Student: The target is the ribonuclease P protein component from Streptococcus.

Target sequence: MKKTHRVKSDKDFKAIFDYGKSAANRHFVLYYLDKNYPHYRVGLSVSKKLGNAVVRNNIKRKIRHAFMELSQDIDHKDYVIIARKGVENLDYQAIKKNMIHVFSIAKCYSKKG

Starting minibinder sequence: MTPEEELQFNLLGFAQVQFTYALGKEQEDKIIDIVAEAEKRPNLEAIYRFLMRRLSELRRTAPLSRRQRRKGRRAFRRLRRYYRELERESRRLQ

In silico complex, binder last:
Amino acid sequence: MKKTHRVKSDKDFKAIFDYGKSAANRHFVLYYLDKNYPHYRVGLSVSKKLGNAVVRNNIKRKIRHAFMELSQDIDHKDYVIIARKGVENLDYQAIKKNMIHVFSIAKCYSKKG
Amino acid sequence: MTPEEELQFNLLGFAQVQFTYALGKEQEDKIIDIVAEAEKRPNLEAIYRFLMRRLSELRRTAPLSRRQRRKGRRAFRRLRRYYRELERESRRLQ
Repeated sequence: MKKTHRVKSDKDFKAIFDYGKSAANRHFVLYYLDKNYPHYRVGLSVSKKLGNAVVRNNIKRKIRHAFMELSQDIDHKDYVIIARKGVENLDYQAIKKNMIHVFSIAKCYSKKG
Repeated sequence: MTPEEELQFNLLGFAQVQFTYALGKEQEDKIIDIVAEAEKRPNLEAIYRFLMRRLSELRRTAPLSRRQRRKGRRAFRRLRRYYRELERESRRLQ
């Protein structure tokens, strides 16, 4: 995932949390905010409660990979994806399935092929 | 997931995100524990009341900076406002 497609600044996170909409399922909380950009930006939050640095980096890598596979079907907005307790027990396909589900709840997912 | 369960997860997720942002990363583990216990409450109002009580307790007892205390007060106002929105939607589902 390109660095220009990542939400990193405190200002950007603050805007999303202050003005964005949210959706959630058992495994993810998703914040999303409409922007006048031609592309998406994604921030991830995986707390230390979910595991040590190795475990958390593994979770982040799976989430990023799943998002990239789904990105052609996801609306171009600013997103923050928050992993809930329990995500550390999911394999890649379960993570991808739950991401599709939470983005669908948010009405940000439209299968294009 | 039922529409009622969706509202519950929305409240729980909102609380976790807003209070971690307000009180700081050092309090994140305690906030996650509070949210996990709140999830076990039987309905939206019980979840809200539990969150208000336990997060207020955390704000009083944690070593917080002046900025974090100020952001915490704001987070409580937001949680209350958001709960009122979700509670109204819950009534529409009846």

Tutor: All the structures and binding outcomes we discuss are computed predictions, not measurements.

Student: The binder's E39, in helix 2, forms salt bridges with the target's R26 and R84. Could E39D cost the binder some of its grip?

Tutor: Yes, the predicted grip loosens, so the starting design remains the current lead. D39 pairs with target R26 but not R84. Aspartate keeps the charge on a side chain one carbon shorter, which probably leaves R84 out of reach.

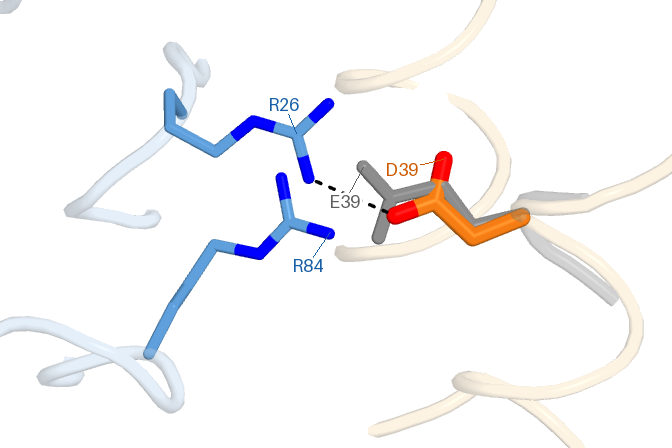
E39D beside target R26 and R84, with the old side chain in gray, the new one in orange and target residues in blue. The close-ups each come from a single predicted structure, whose polar contacts are dashed; the description keeps to bonds found in a majority of the models.

Student: In helix 1, the binder's N10 hydrogen-bonds to the backbone of target A24. Does N10V make a weaker binder?

Tutor: Yes, it is predicted to be weaker, and we keep N10. Valine rests against target A23 and A24, but its side chain cannot hydrogen-bond. Binder Y21 also loses contact with target F17, and binder R74 its salt bridge with target D18, suggesting that the fit shifts more widely.

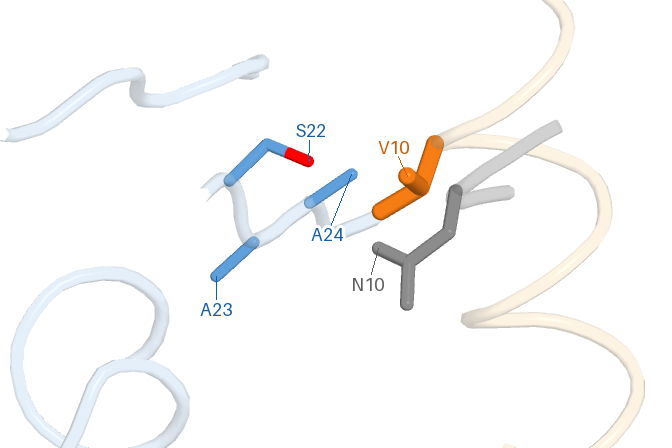
N10V with target S22, A23 and A24.

Student: That salt bridge to target D18 comes from the binder's helix 4. What is the expected outcome of R74K?

Tutor: Probably unchanged binding, so the current lead stays. Lysine keeps the positive charge but makes no lasting contact with the target, which suggests that this particular bridge contributes little.

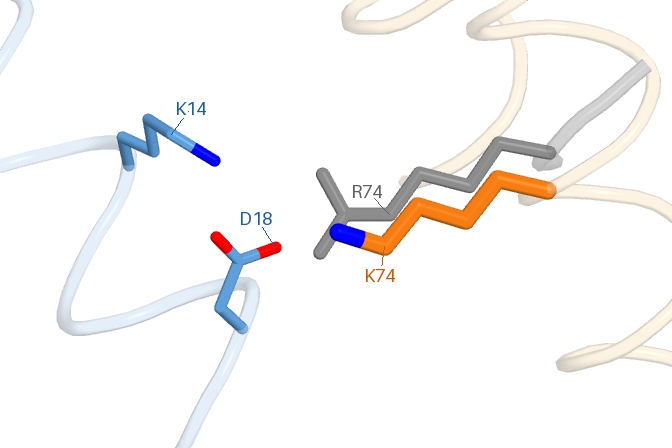
R74K with target K14 and D18.

Student: The binder's F9, in helix 1, lies against target A24, N25, R26 and R84. Can F9V be regarded as beneficial?

Tutor: No, it is predicted to be detrimental and is set aside. The variant has no reliable placement on the target, so its contacts are unknown. A small, branched valine probably cannot cover the surface that the ring spans.

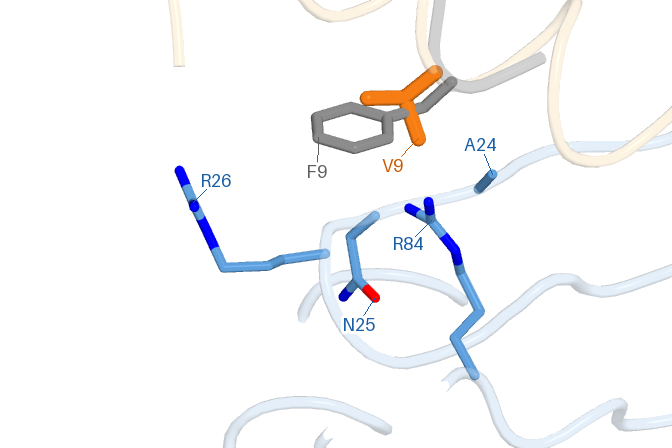
F9V with target A24, N25, R26 and R84.

Student: Back to binder N10 and its hydrogen bond to the backbone of target A24. Could N10F loosen the grip?

Tutor: No, the modelled grip tightens greatly, and this variant becomes the current lead. F10 sits against target A23 and A24, on a strand, and reaches I105, on a helix. Covering that nonpolar patch with a ring seems to more than repay the lost hydrogen bond.

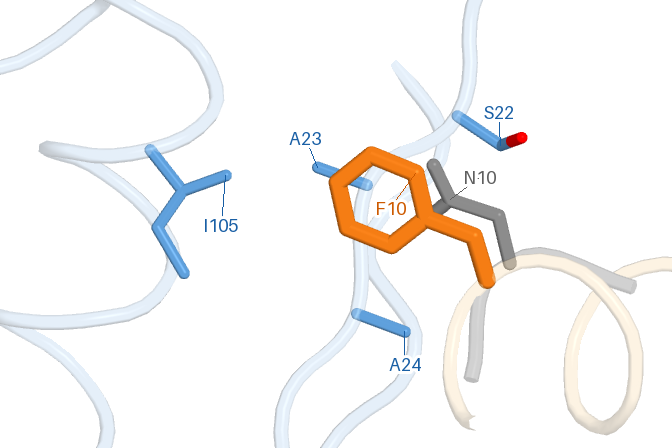
N10F with target S22, A23, A24 and I105.

Student: In helix 2, the binder's D33 forms a salt bridge with target K49. Can you tell me whether D33Q weakens binding?

Tutor: Yes, predicted binding is far weaker, and D33 stays. No dependable arrangement of the complex emerges. Glutamine is polar but neutral, so the likely cause is the loss of a negative charge opposite the lysine.

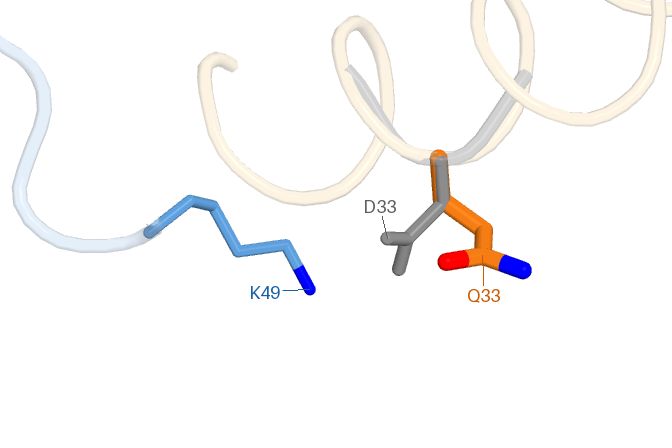
D33Q, laid onto the earlier design's pose, with target K49.

Student: The current lead's F10 touches target A23, A24 and I105. What should we expect from F10L?

Tutor: Probably much diminished binding, so we keep F10. Leucine contacts target S22 and A23, leaving A24 and I105. Binder Y82 gains a hydrogen bond to target S22, while binder Q18 loses one to target Y31. Being hydrophobic is apparently not enough here, and the branched shape may settle differently from a flat ring.

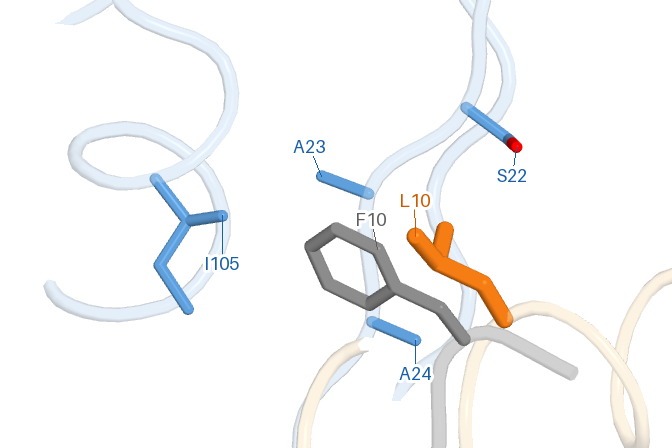
F10L with target S22, A23, A24 and I105.

Student: In the current lead, F9 meets target N25, R26 and R84, while F10 covers target A23, A24 and I105. Is F9Y together with F10G beneficial?

Tutor: No, the pair is predicted to be about neutral and is not carried forward. Y9 keeps the old ring's partners and adds target A24, which G10 only grazes. Binder M1 gains contact with target H101. Those gains might offset the missing ring, or glycine might avoid a poor fit, but this variant cannot separate the two mutations.

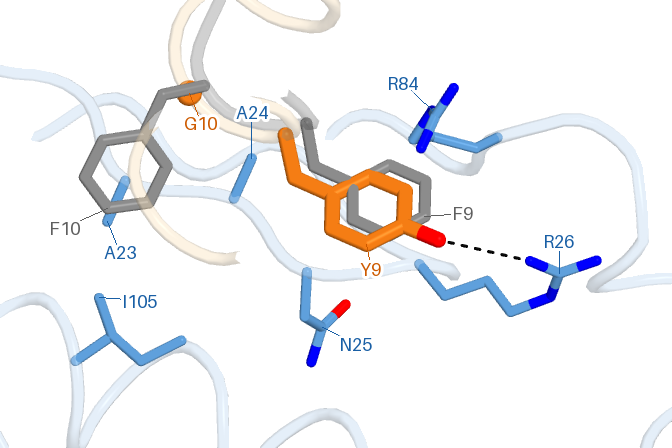
F9Y and F10G with target A23, A24, N25, R26, R84 and I105.

Student: The binder's E6, early in helix 1, leans on target I105. Could E6T cost some grip?

Tutor: No, the computed grip tightens, and E6T joins N10F in the current lead. T6 only brushes target A24 and I105, while binder M1 picks up target H101. Removing a charge beside a nonpolar patch may help, though threonine's own contacts do not explain the gain.

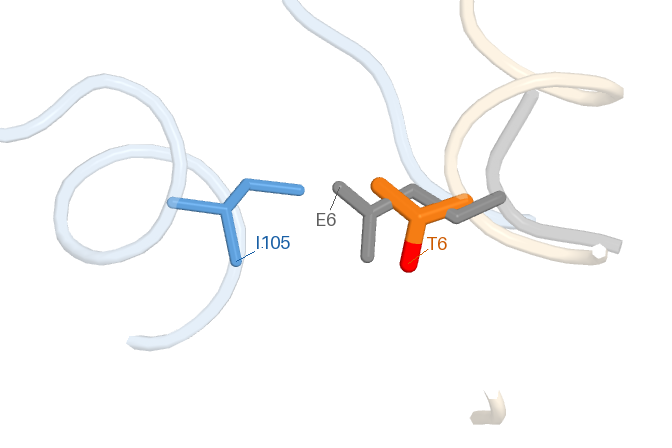
E6T with target I105.

Student: Further along helix 1, the binder's Q18 hydrogen-bonds to target Y31 and the backbone of target F17. Does Q18T make the binder weaker?

Tutor: Yes, much weaker in the prediction, so Q18 stays. T18 scarcely reaches target Y31 and makes neither bond. Binder V17 also loses target V29, and binder R78 loses its packing and backbone hydrogen bond with target D18. Threonine is probably too short to replace a glutamine that steadies this whole region.

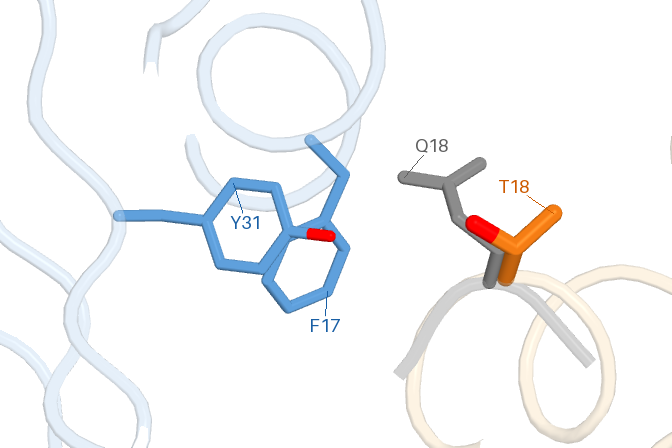
Q18T with target F17 and Y31.

Student: Binder F9 now contacts target A24, N25, R26 and R84, and binder Q18 has its bonds to target F17 and Y31. What is the expected outcome of F9T with Q18M?

Tutor: Probably a large loss of binding, and neither mutation is kept. The binder cannot be placed with any certainty. Threonine removes the broad ring and methionine removes the hydrogen-bonding amide, so either or both could be responsible.

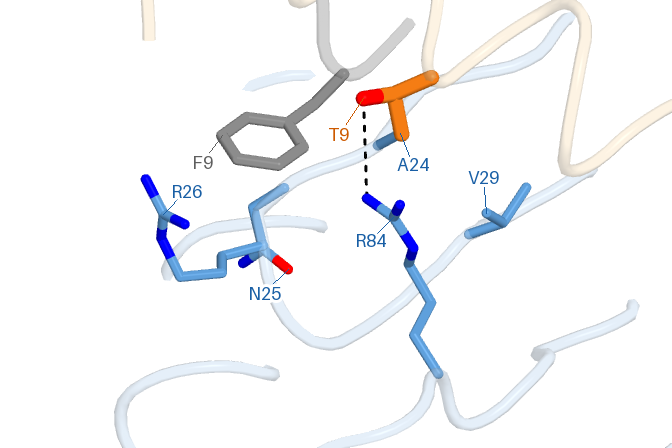
F9T with target A24, N25, R26, V29 and R84.

Student: The binder's V17, in helix 1, nestles among target F17, V29, Y31 and I82. Does V17W benefit engagement of the target?

Tutor: No, it is predicted to be highly detrimental, and V17 stays. There is no trustworthy bound structure to inspect. Valine seems to fit this hydrophobic cluster closely, and a bulky tryptophan would plausibly hold the surfaces apart.

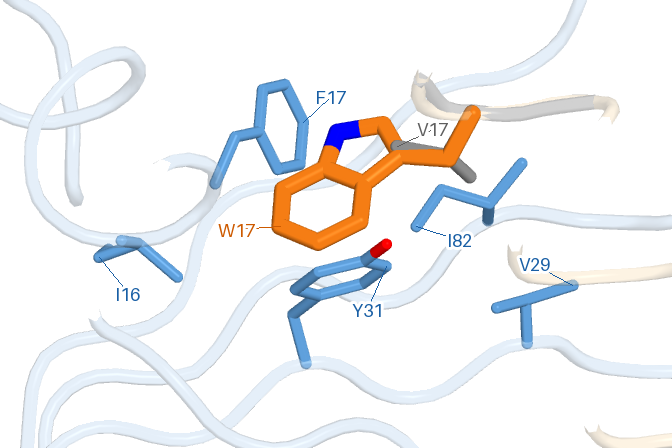
V17W, laid onto the earlier design's pose, with target I16, F17, V29, Y31 and I82.

Student: Binder F9 lies across target A24, N25, R26 and R84, and binder L12, in the same helix, just grazes that R84. Could F9Y with L12I loosen the grip?

Tutor: No, the predicted grip tightens, and both mutations enter the current lead. Y9 has the same partners as F9, I12 still only skims target R84, and binder E39 loses its salt bridge with target R26. These contacts do not explain the improvement, and neither mutation can take the credit alone.

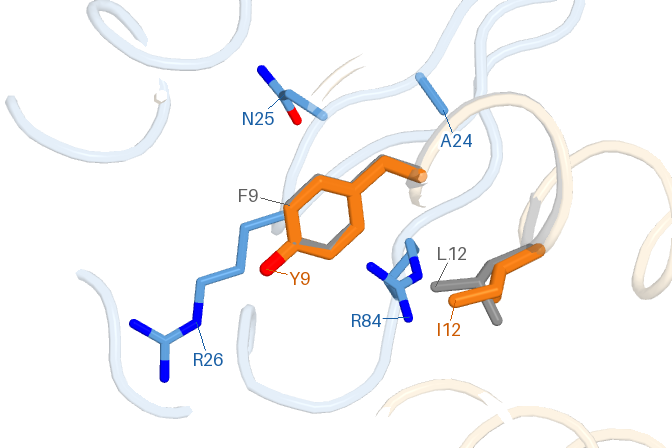
F9Y and L12I with target A24, N25, R26 and R84.

Student: Binder V17 sits among target F17, V29, Y31 and I82. Binder R74 pairs with target D18 but lies near the like charge of target K14. Is the binder weaker with V17M and R74K?

Tutor: Yes, it is expected to be far weaker, so the current lead stands. Its position on the target is unresolved. Since R74K alone makes little difference in the starting design, suspicion falls on methionine, which may be too long for the space valine occupies.

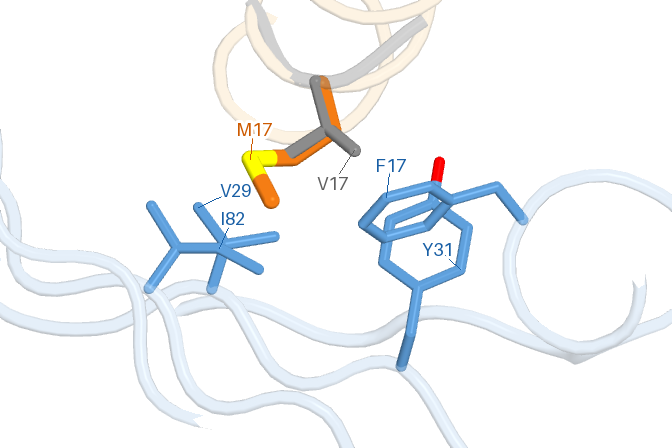
V17M, laid onto the earlier design's pose, with target F17, V29, Y31 and I82.

Student: Binder Q18 bonds to target F17 and Y31, while binder Y82, in helix 4, hardly meets target S22. What should we expect from Q18F with Y82L?

Tutor: Probably greatly diminished binding, and the pair is dropped. No reliable complex emerges. Phenylalanine cannot make glutamine's hydrogen bonds, an explanation that fits the other mutations at position 18, although Y82L may also contribute.

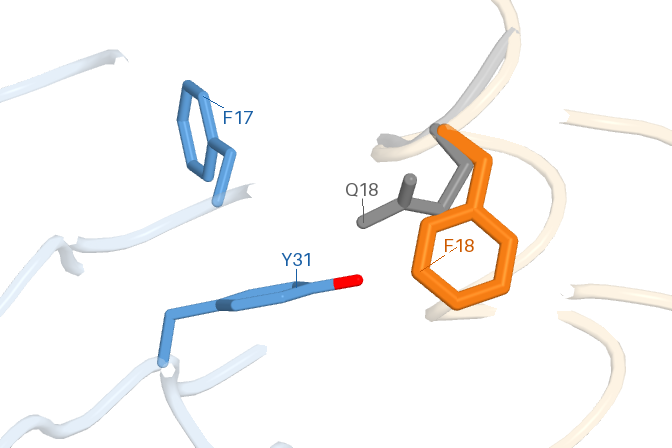
Q18F, laid onto the earlier design's pose, with target F17 and Y31.

Student: Binder F10 still covers target A23, A24 and I105. Can F10D be counted as beneficial?

Tutor: No, it is modelled as strongly detrimental, so F10 remains. D10 and binder Y82 both hydrogen-bond to target S22, and binder T6 settles against target I105. These new contacts apparently cannot compensate for losing the ring and bringing a charge near a nonpolar patch.

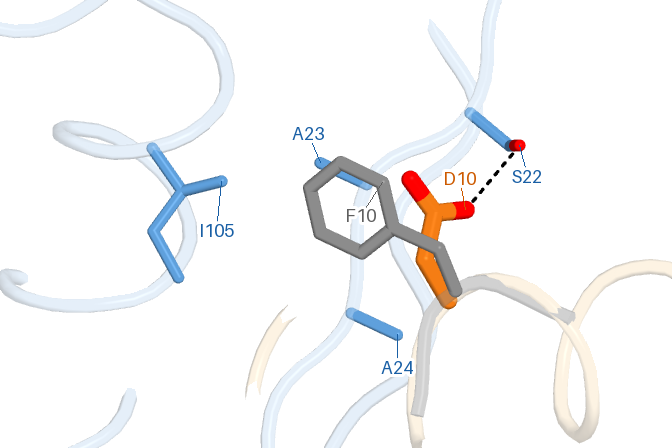
F10D with target S22, A23, A24 and I105.

Student: The binder's R78, in helix 4, hydrogen-bonds to the backbone of target F17 and D18. It also lies against D18 and forms a salt bridge with it. Could R78N cost some grip?

Tutor: Yes, the predicted grip loosens, and we keep R78. N78 has no persistent contact with the target, probably because the short, polar side chain cannot span the gap.

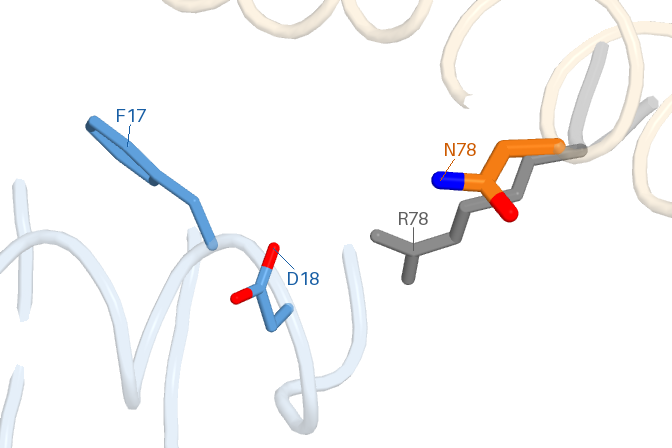
R78N with target F17 and D18.

Student: Take the same arginine, with those links to target F17 and D18. Does R78M give a weaker binder?

Tutor: Not weaker, just about equivalent in the prediction, so the current lead is unchanged. M78 makes only glancing contact with target F17, so arginine's charge appears dispensable. Methionine is longer than asparagine and better suited to a helix, which might matter, but the contacts do not settle it.

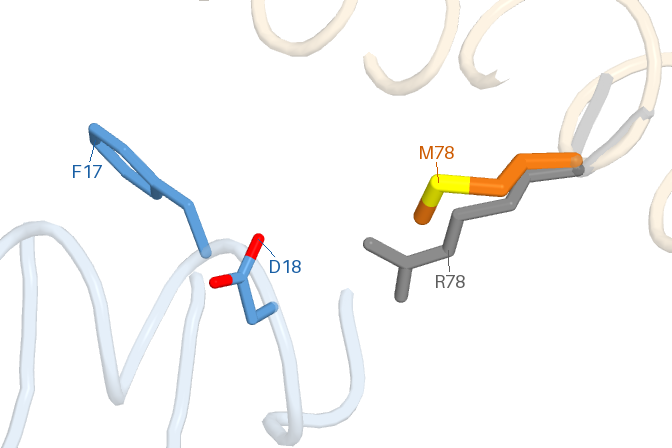
R78M with target F17 and D18.

Student: Binder I12 skims target R84, and binder R74 bridges to target D18 near target K14. What is the expected outcome of I12M with R74D?

Tutor: Probably far poorer binding, and neither mutation is adopted. The bound arrangement is uncertain. Aspartate could repel target D18, a harsher change than merely losing the bridge as in R74K, but an effect of I12M cannot be excluded.

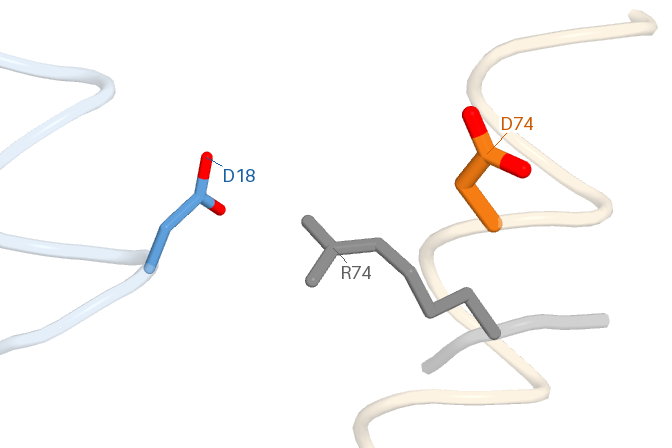
R74D with target D18.

Student: Which design comes out best overall?

Tutor: The one carrying E6T, F9Y, N10F and L12I. It is predicted to bind far better than the start, with a confidently modelled interface.

Final sequence: MTPEETLQYFLIGFAQVQFTYALGKEQEDKIIDIVAEAEKRPNLEAIYRFLMRRLSELRRTAPLSRRQRRKGRRAFRRLRRYYRELERESRRLQ

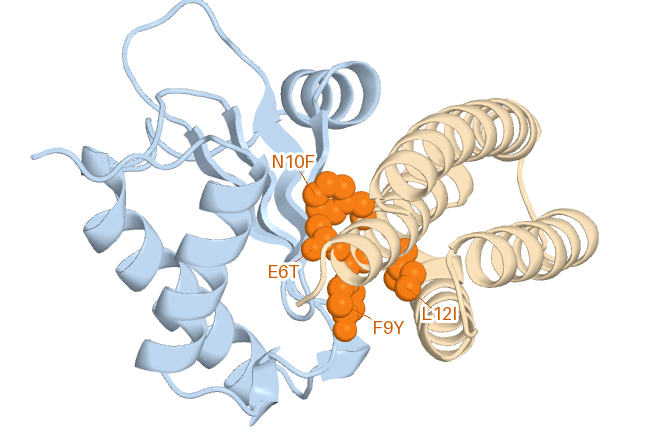
The whole final complex, with the target in pale blue, the binder in pale orange and side chains that differ from the start as orange spheres.

Student: So what does this target want from a binder?

Tutor: The predictions favor a closely fitted helix 1. That means an aromatic ring at binder position 9, against target A24, N25, R26 and R84, and phenylalanine at 10, over target A23, A24 and I105, although glycine at 10 is tolerated alongside Y9. They favor a compact valine at binder position 17 in the hydrophobic cluster, and glutamine at 18 to bond with target F17 and Y31. On the binder, threonine is preferred to glutamate at 6, while Y9 and I12 are supported only as a pair.

Around that core, they favor binder D33 opposite target K49, and binder E39 with the length to reach target R84. Helix 4 is more forgiving, accepting lysine at 74 or methionine at 78.

The binder substitutions they disfavor are valine at 9; valine, leucine or aspartate at 10; tryptophan at 17; threonine at 18; glutamine at 33; aspartate at 39; and asparagine at 78. Less certainly, the paired mutations also argue against threonine at 9, methionine at 17, nonpolar side chains at 18 and a negative charge at 74.